The target is a cupin domain-containing protein from Hyphomicrobiales.

Target sequence: MSLVDIDQATAWDPRLDAIAAAPGNHHVLYEDDVIRVLSVTVAPGESEPVHHHRWPSVFVIDRLAKLRDFDGEGNEIALPFPATFDMPLILKLPPQPAHAVRNEDVVAVHGTRIEFKQGFPK

Starting binder sequence: DDDDDDDEDPLVQFIRLALLAIEAYMKEYGVTSFEDVLEHLEELPEFFQEYVEENAKKNPAFAKFKLSNYDPDDILALMYAVIAFLEYYAARR

Co-folded model of the target and the binder:
């Protein structure tokens, strides 16, 4: 039974939450009942452990690197980047099933992820 | 031109403008830390509204951003999150 089966079972397993499964990559900067704010880093050459993000989020990337993204079964998937963008790169993301990012660059990627526990503001 | 399928998502535009507005606030009022910006949180929605209006004159991409699409409480929550981001970013410099 692979980690991808957890996603297909439609449960947000708390063991796969970003701060539980990938604690080296996700640091909580702030949390209350409405939002959770994460500092997210993937070091040069690092692959994240598989994890998910159960809440929709805005992800503000201030340091970009050459990245590849993989689902929980290790299949490569598209990065959720627009065709063109300015820095900082700002992404509006739905809840993300199990995935892992690989940083193939010589610099770290860093961003701040603002998770909305009650959905995006209207 | 004001069709959603060609434009940047309004929440993303909000975050981009809030990043710029908070740094502009600090410069205008001589505030040197993001912790001190939080002491003035109640002033930020009005400053932000004025900043958006001025920025729309200079940058047509922002002309379609409508701050009126957000409740005041949502504006404050989003600005708090942006300040937390900027404080963290500045602390790592």
């Amino acid at each position: 039974m692979s980690l991808v089966d957890i996603d297909q079972a439609t449960a947000w397993d708390p063991r796969l939450d970003a701060i539980a499964a990938a604690p080296g990559n996700h640091h909580v900067l702030y949390e209350d009942d409405v939002i959770r704010v994460l500092s997210v880093t993937v070091a040069p050459g690092e692959s994240e452990p598989v994890h998910h993000h159960r809440w929709p989020s805005v992800f503000v990337i201030d340091r970009l690197a050459k990245l590849r993204d993989f689902d929980g079964e290790g299949n490569e998937i598209a990065l959720p980047f627009p065709a063109t963008f300015d820095m900082p790169l700002i992404l509006k993301l739905p809840p993300q099933p199990a995935h892992a990012v690989r940083n193939e660059d010589v610099v770290a990627v860093h961003g701040t992820r603002i998770e909305f526990k009650q959905g995006f503001p209207k | 031109d004001d069709d959603d399928d060609d434009d940047e998502d309004p929440l993303v535009q909000f975050i981009r403008l809030a990043l710029l507005a908070i740094e502009a606030y600090m410069k205008e009022y001589g505030v040197t830390s993001f912790e001190d910006v939080l002491e003035h949180l109640e002033e930020l929605p009005e400053f932000f509204q004025e900043y958006v209006e001025e920025n729309a004159k200079k940058n047509p991409a922002f002309a379609k951003f409508k701050l009126s699409n957000y409740d005041p409480d949502d504006i404050l929550a989003l600005m708090y999150a942006v300040i937390a981001f900027l404080e963290y970013y500045a602390a790592r410099r």

All structures and changes in binding described here are computed predictions, not laboratory measurements.

## Variant 1: positions 89 and 92

The starting binder is the first template, the design to beat. In its helix 3, Y89 rests against target D62, while R92 touches target H110 and sits near the like-charged R63. Should Y to H at position 89 and R to F at position 92 go into affinity maturation?

They are optional; predicted binding seems unaffected, and the template stays. H89 hydrogen-bonds to target D62, while F92 only grazes R63. A new bond and relief from repulsion may be offset by lost packing at position 92.

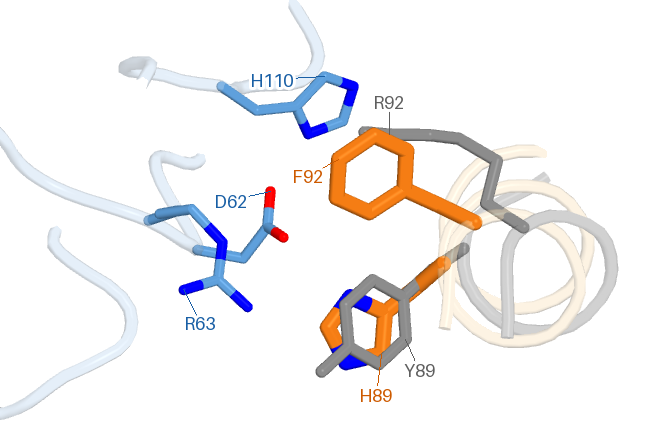
Y to H at position 89 and R to F at position 92, with old side chains gray, new ones orange, and target D62, R63 and H110 blue. The close-ups each come from a single predicted structure, whose polar contacts are dashed; the text counts only contacts that most of the models share.

## Variant 2: positions 16 and 88

Binder R16, in helix 1, lies against target I90. Binder Y88, in helix 3, touches target L29, S39 and H110, hydrogen-bonding to S39. Are R to Y at position 16 and Y to N at position 88 harmful or helpful to the complex?

They are predicted to be very harmful, and both are dropped. The binder can no longer be placed reliably, so its new contacts are unknown. Asparagine probably cannot span the surface that tyrosine covers, but either replacement could be responsible.

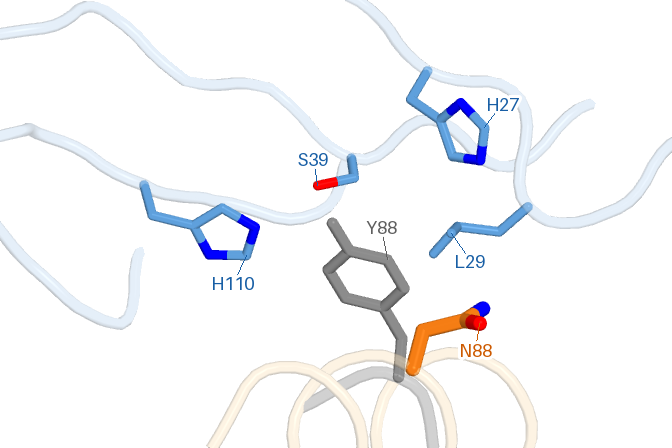
Y to N at position 88, overlaid on the template's pose, with target H27, L29, S39 and H110.

## Variant 3: positions 70, 77 and 85

The binder's loop residue Y70 brushes target K122. In helix 3, A77 has no lasting target contact, and F85 lies on target V60 and T112. Do Y to L at position 70, A to K at position 77 and F to H at position 85 undermine what the template does well?

No, they build on it with a large predicted gain, and this becomes the template. L70 meets target P121, and K77 forms a salt bridge with target D32. H85 keeps the old ring's partners, reaches target D62 and hydrogen-bonds to T112. Nearby, binder Y89 gains a hydrogen bond to the backbone of target G111. Pairing these polar groups plausibly helps, though this variant cannot divide the credit.

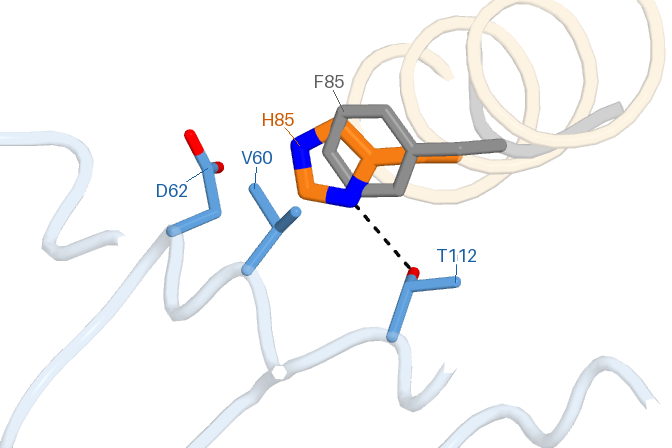
F to H at position 85, with target V60, D62 and T112.

## Variant 4: positions 9, 77 and 81

Binder D9, in a loop, forms a salt bridge with target K92, as binder K77 does with target D32. A81, in helix 3, touches target V37 and I114. Should D to E at position 9, K to A at position 77 and A to P at position 81 go forward?

No; they seem to undermine predicted binding severely. E9 preserves its salt bridge, A77 loses hold of the target, and P81 touches target I35 and I114. Binder Y89 also loses its bond to target G111. Likely causes include the missing charge pair and proline, which lacks the backbone hydrogen-bond donor that a helix needs.

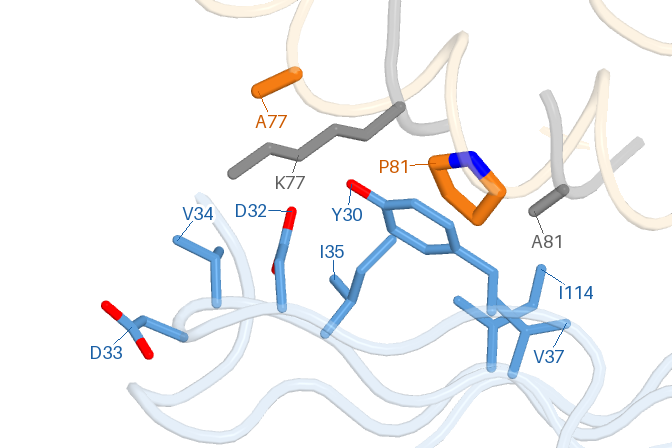
K to A at position 77 and A to P at position 81, with target Y30, D32, V34, I35, V37 and I114.

## Variant 5: positions 12 and 70

Binder V12, in helix 1, contacts target I90, and binder L70 contacts target P121. Do V to I at position 12 and L to Y at position 70 harm or help the complex?

They help in the prediction, and the variant becomes the template. I12 reaches target K92 as well as I90, the restored Y70 keeps the P121 contact, and binder I15 now meets I90 too. Isoleucine's extra carbon may improve the fit along this target strand, although its effect is not isolated.

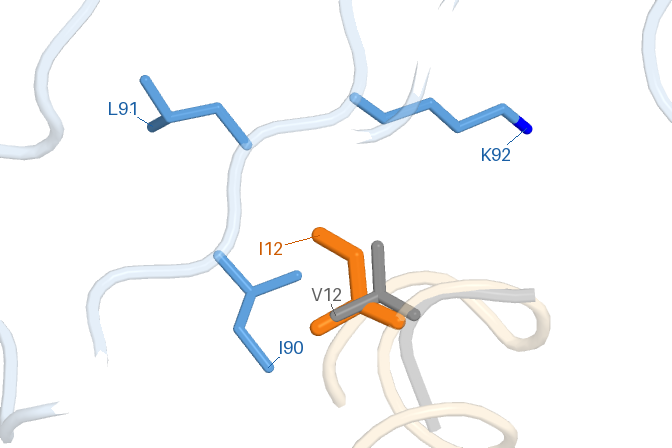
V to I at position 12, with target I90, L91 and K92.

## Variant 6: position 11

Binder L11, in helix 1, nestles among target V58, F116, F120 and P121. Does L to F at position 11 undermine the template's strengths?

Yes, predicted binding falls sharply, so leucine stays. No dependable arrangement of the complex emerges. Both residues are hydrophobic, which suggests a problem of shape: a broad, rigid ring may not fit where leucine does.

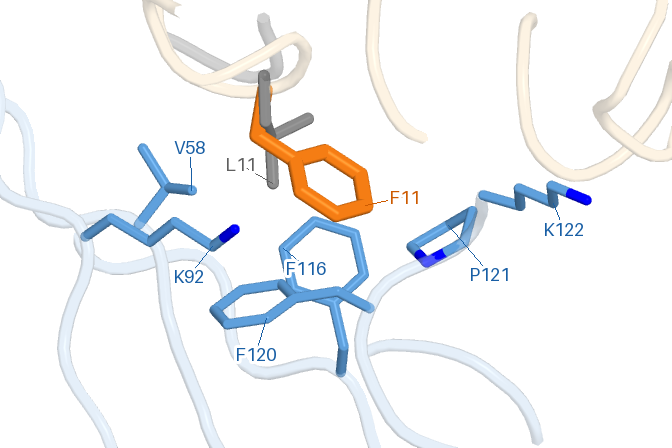
L to F at position 11, with target V58, K92, F116, F120, P121 and K122.

## Variant 7: positions 16, 85 and 89

Binder R16 touches target I90 and hydrogen-bonds to the backbone of P88. Binder H85 touches target V60 and bonds to T112, while binder Y89 lies against target D62 and H110. Do R to L at position 16, H to M at position 85 and Y to H at position 89 belong in affinity maturation?

No; they are expected to weaken binding greatly. L16 and M85 keep their packing partners, but neither side chain makes the old hydrogen bond. H89 bonds to target D62 and T112 while leaving H110, and binder I15 slips off target I90. The new bonds apparently cannot repay these losses, though no single replacement can be blamed.

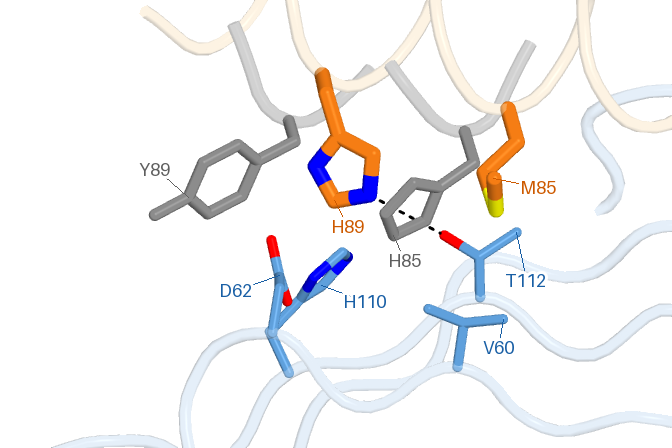
H to M at position 85 and Y to H at position 89, with target V60, D62, H110 and T112.

## Variant 8: position 81

Binder A81 faces I114 on a target strand. Is A to L at position 81 harmful or helpful to the complex?

It is very harmful in the prediction, and alanine remains. L81 touches target V37 as well as I114, but binder R16 loses its bond to target P88, and binder K77 and Y89 part from target V34 and H110, respectively. Such scattered losses suggest that the larger side chain props helix 3 away from a closely fitting surface.

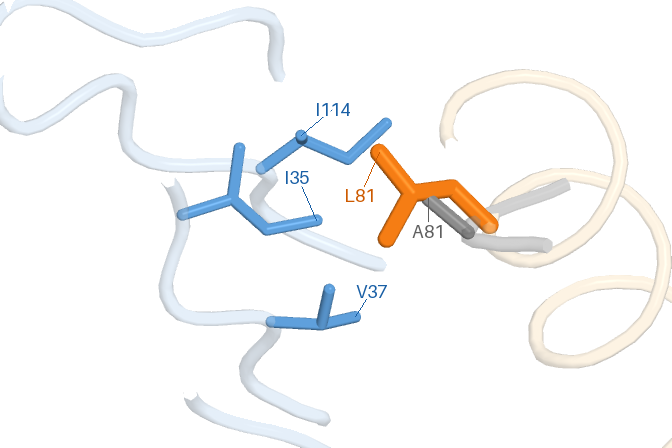
A to L at position 81, with target I35, V37 and I114.

## Variant 9: position 9

Binder D9 lies against target K92, pairing with its positive charge. Does D to F at position 9 undermine what the template achieves?

Yes, modelled binding suffers badly, and aspartate is retained. The binder's placement becomes too uncertain to read contacts from. Phenylalanine cannot form a salt bridge, so losing that pairing is a reasonable explanation, though the ring's bulk could also matter.

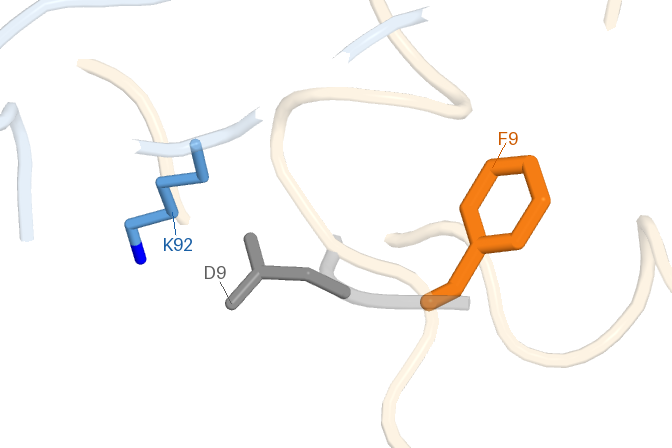
D to F at position 9, overlaid on the template's pose, with target K92.

## Variant 10: position 15

Binder I15, in helix 1, leans on target I90. Should I to M at position 15 be carried forward?

No; it seems to reduce predicted binding. M15 touches target I114 as well as I90, while binder Y89 gains contact with target G111 and binder Y88 loses target H110. These contacts do not clearly explain the decline. One possibility is that flexible methionine costs more to hold in place than branched isoleucine.

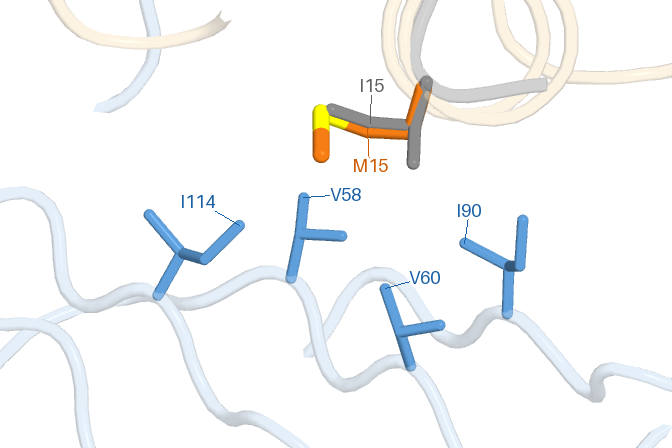
I to M at position 15, with target V58, V60, I90 and I114.

## Variant 11: position 84

Binder A84, in helix 3, only just reaches target L29. Is A to L at position 84 harmful or helpful?

It is predicted to be helpful, and this variant becomes the template. L84 settles against target L29 and Y30, probably covering hydrophobic surface that alanine leaves open. Compare position 81, where alanine already meets the target: the same replacement seems to pay only where there is a gap to fill.

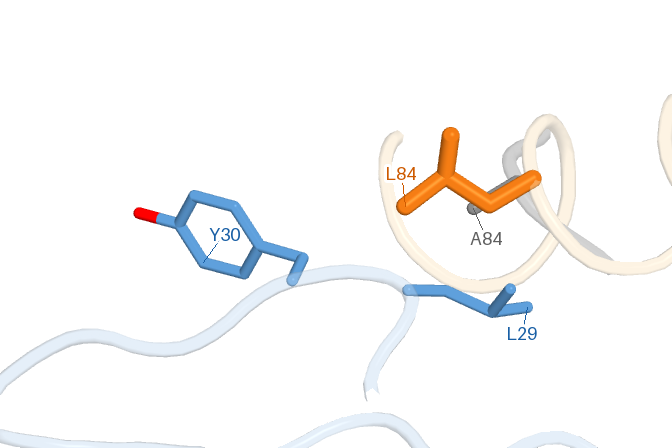
A to L at position 84, with target L29 and Y30.

## Variant 12: positions 38, 80 and 90

Binder Y80, in helix 3, rests on target Y30. Neither L38 in helix 2 nor A90 in helix 3 consistently touches the target. Do L to F at position 38, Y to I at position 80 and A to E at position 90 undermine the template?

No, the variant keeps pace in predicted binding, though it is not adopted. I80 still meets target Y30, binder A81 picks up target V37, and F38 and E90 remain unengaged. Position 80 may need only a hydrophobic surface, with or without a ring.

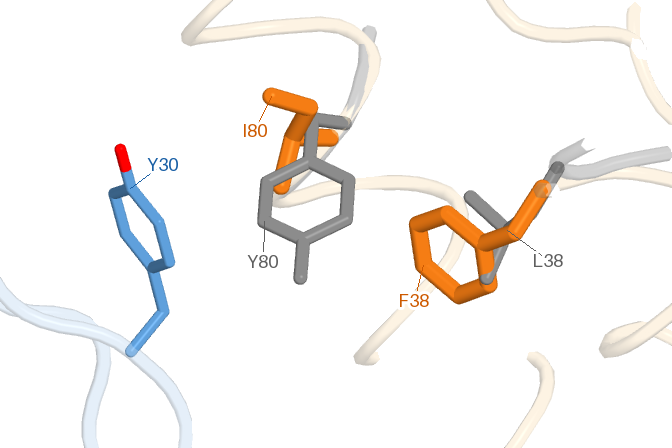
Y to I at position 80 and L to F at position 38, with target Y30.

## Variant 13: positions 63 and 69

Among the binder's loop residues, A63 has no regular target partner and N69 only skims target K122. Should A to K at position 63 and N to G at position 69 enter affinity maturation?

They are optional; computed binding is about the same, and the template stands. K63 finds no lasting partner, and G69 stays at the fringe of target K122. Both positions are probably too peripheral for these replacements to matter.

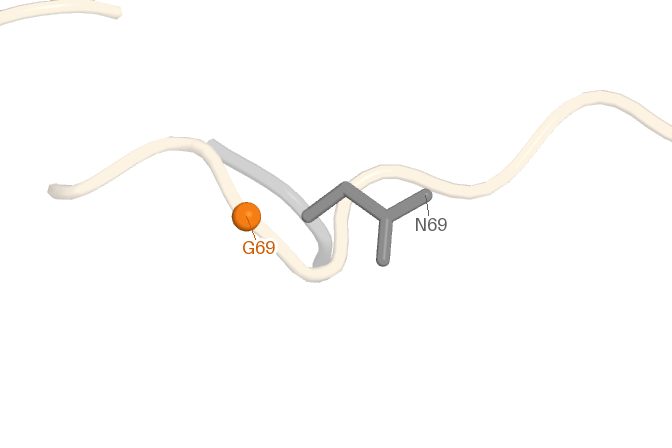
N to G at position 69, with no target residue near enough to draw.

## Variant 14: position 85

Binder H85 sits against target V60, D62 and T112, hydrogen-bonding to the threonine. Does H to F at position 85 harm or help the complex?

It does great harm to predicted binding, so histidine stays. F85 keeps those neighbours and adds target P88, but cannot form the hydrogen bond. Binder R16 loses its bond to P88, binder L84 and Y89 lose target Y30 and H110, respectively, and binder R92 approaches the like-charged target R63. This lone reversal supports a role for H85 in variant 3: the partly polar patch appears to favor a ring that can hydrogen-bond.

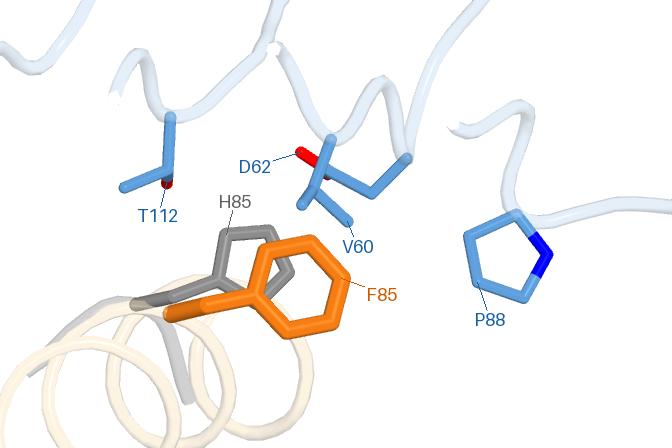
H to F at position 85, with target V60, D62, P88 and T112.

## Variant 15: positions 15, 42 and 90

Binder I15 touches target I90, while E42 in helix 2 and A90 in helix 3 make no sustained contact. Do I to V at position 15, E to L at position 42 and A to E at position 90 erode the template's strengths?

No, predicted binding holds level, and the template is unchanged. V15 still reaches target I90, while L42 and E90 stay uninvolved. Valine may preserve the compact, branched shape that methionine lacks. Binder R16 loses its bond to target P88, suggesting that this bond alone is dispensable.

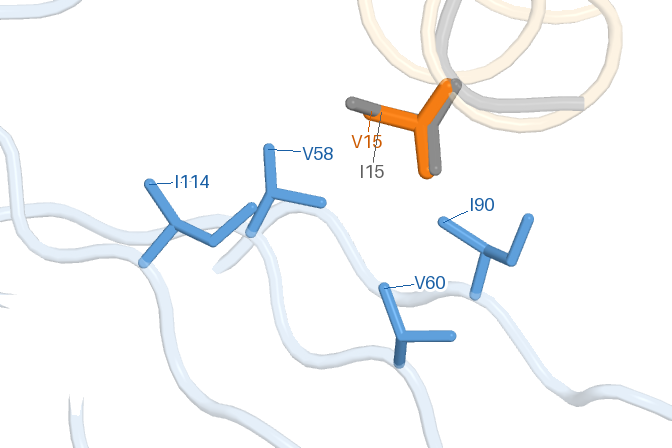
I to V at position 15, with target V58, V60, I90 and I114.

## Variant 16: positions 38 and 71

Neither the binder's L38 nor its loop residue D71 maintains contact with the target. Should L to F at position 38 and D to S at position 71 go forward?

They are optional; modelled binding seems unaffected, and the template is kept. F38 and S71 do not engage the target either, which probably explains the result.

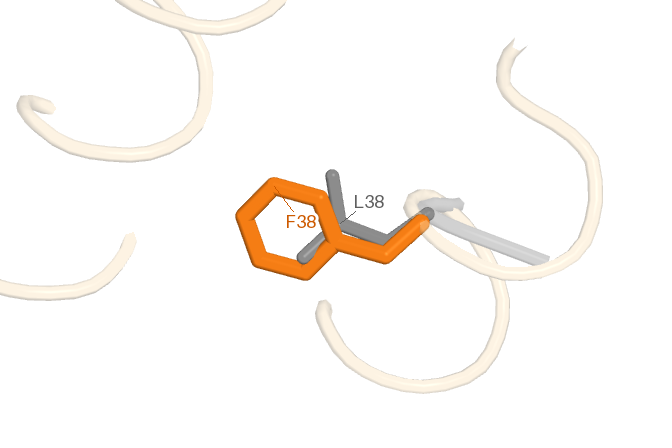
L to F at position 38, with no target residue near enough to draw.

## What the predictions favor

The best design overall is variant 11, with a confidently modelled interface and far better predicted binding than the start. It carries V to I at position 12, A to K at position 77, A to L at position 84 and F to H at position 85.

Final binder sequence: DDDDDDDEDPLIQFIRLALLAIEAYMKEYGVTSFEDVLEHLEELPEFFQEYVEENAKKNPAFAKFKLSNYDPDDILKLMYAVILHLEYYAARR

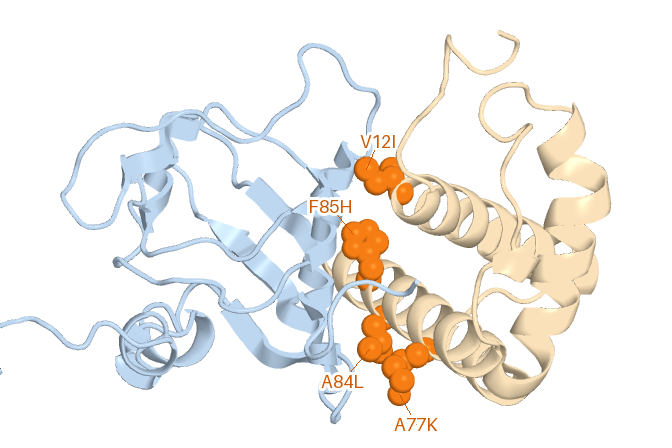
The final complex, with the target pale blue, the binder pale orange and side chains that differ from the start as orange spheres.

The predictions favor closely fitted hydrophobic side chains on binder helices 1 and 3. Helix 1 offers leucine at 11 to target V58, F116, F120 and P121, and branched residues at 12 and 15 to target I90. Helix 3 offers a small alanine at 81 to target I114, leucine at 84 to L29 and Y30, and tyrosine or isoleucine at 80 to Y30.

Among polar contacts, the best supported are histidine at 85, bonding to target T112, and an acidic residue at 9, facing target K92. The favored design also pairs binder K77 with target D32, R16 with target P88 and I90, Y88 with target L29 and S39, and Y89 with the target backbone at V40 and G111, although none of these is tested alone.

The predictions disfavor phenylalanine at 9, 11 or 85, methionine at 15, and leucine or probably proline at 81. Replacements away from the interface make little predicted difference, and added bulk appears useful only where the target leaves room for it.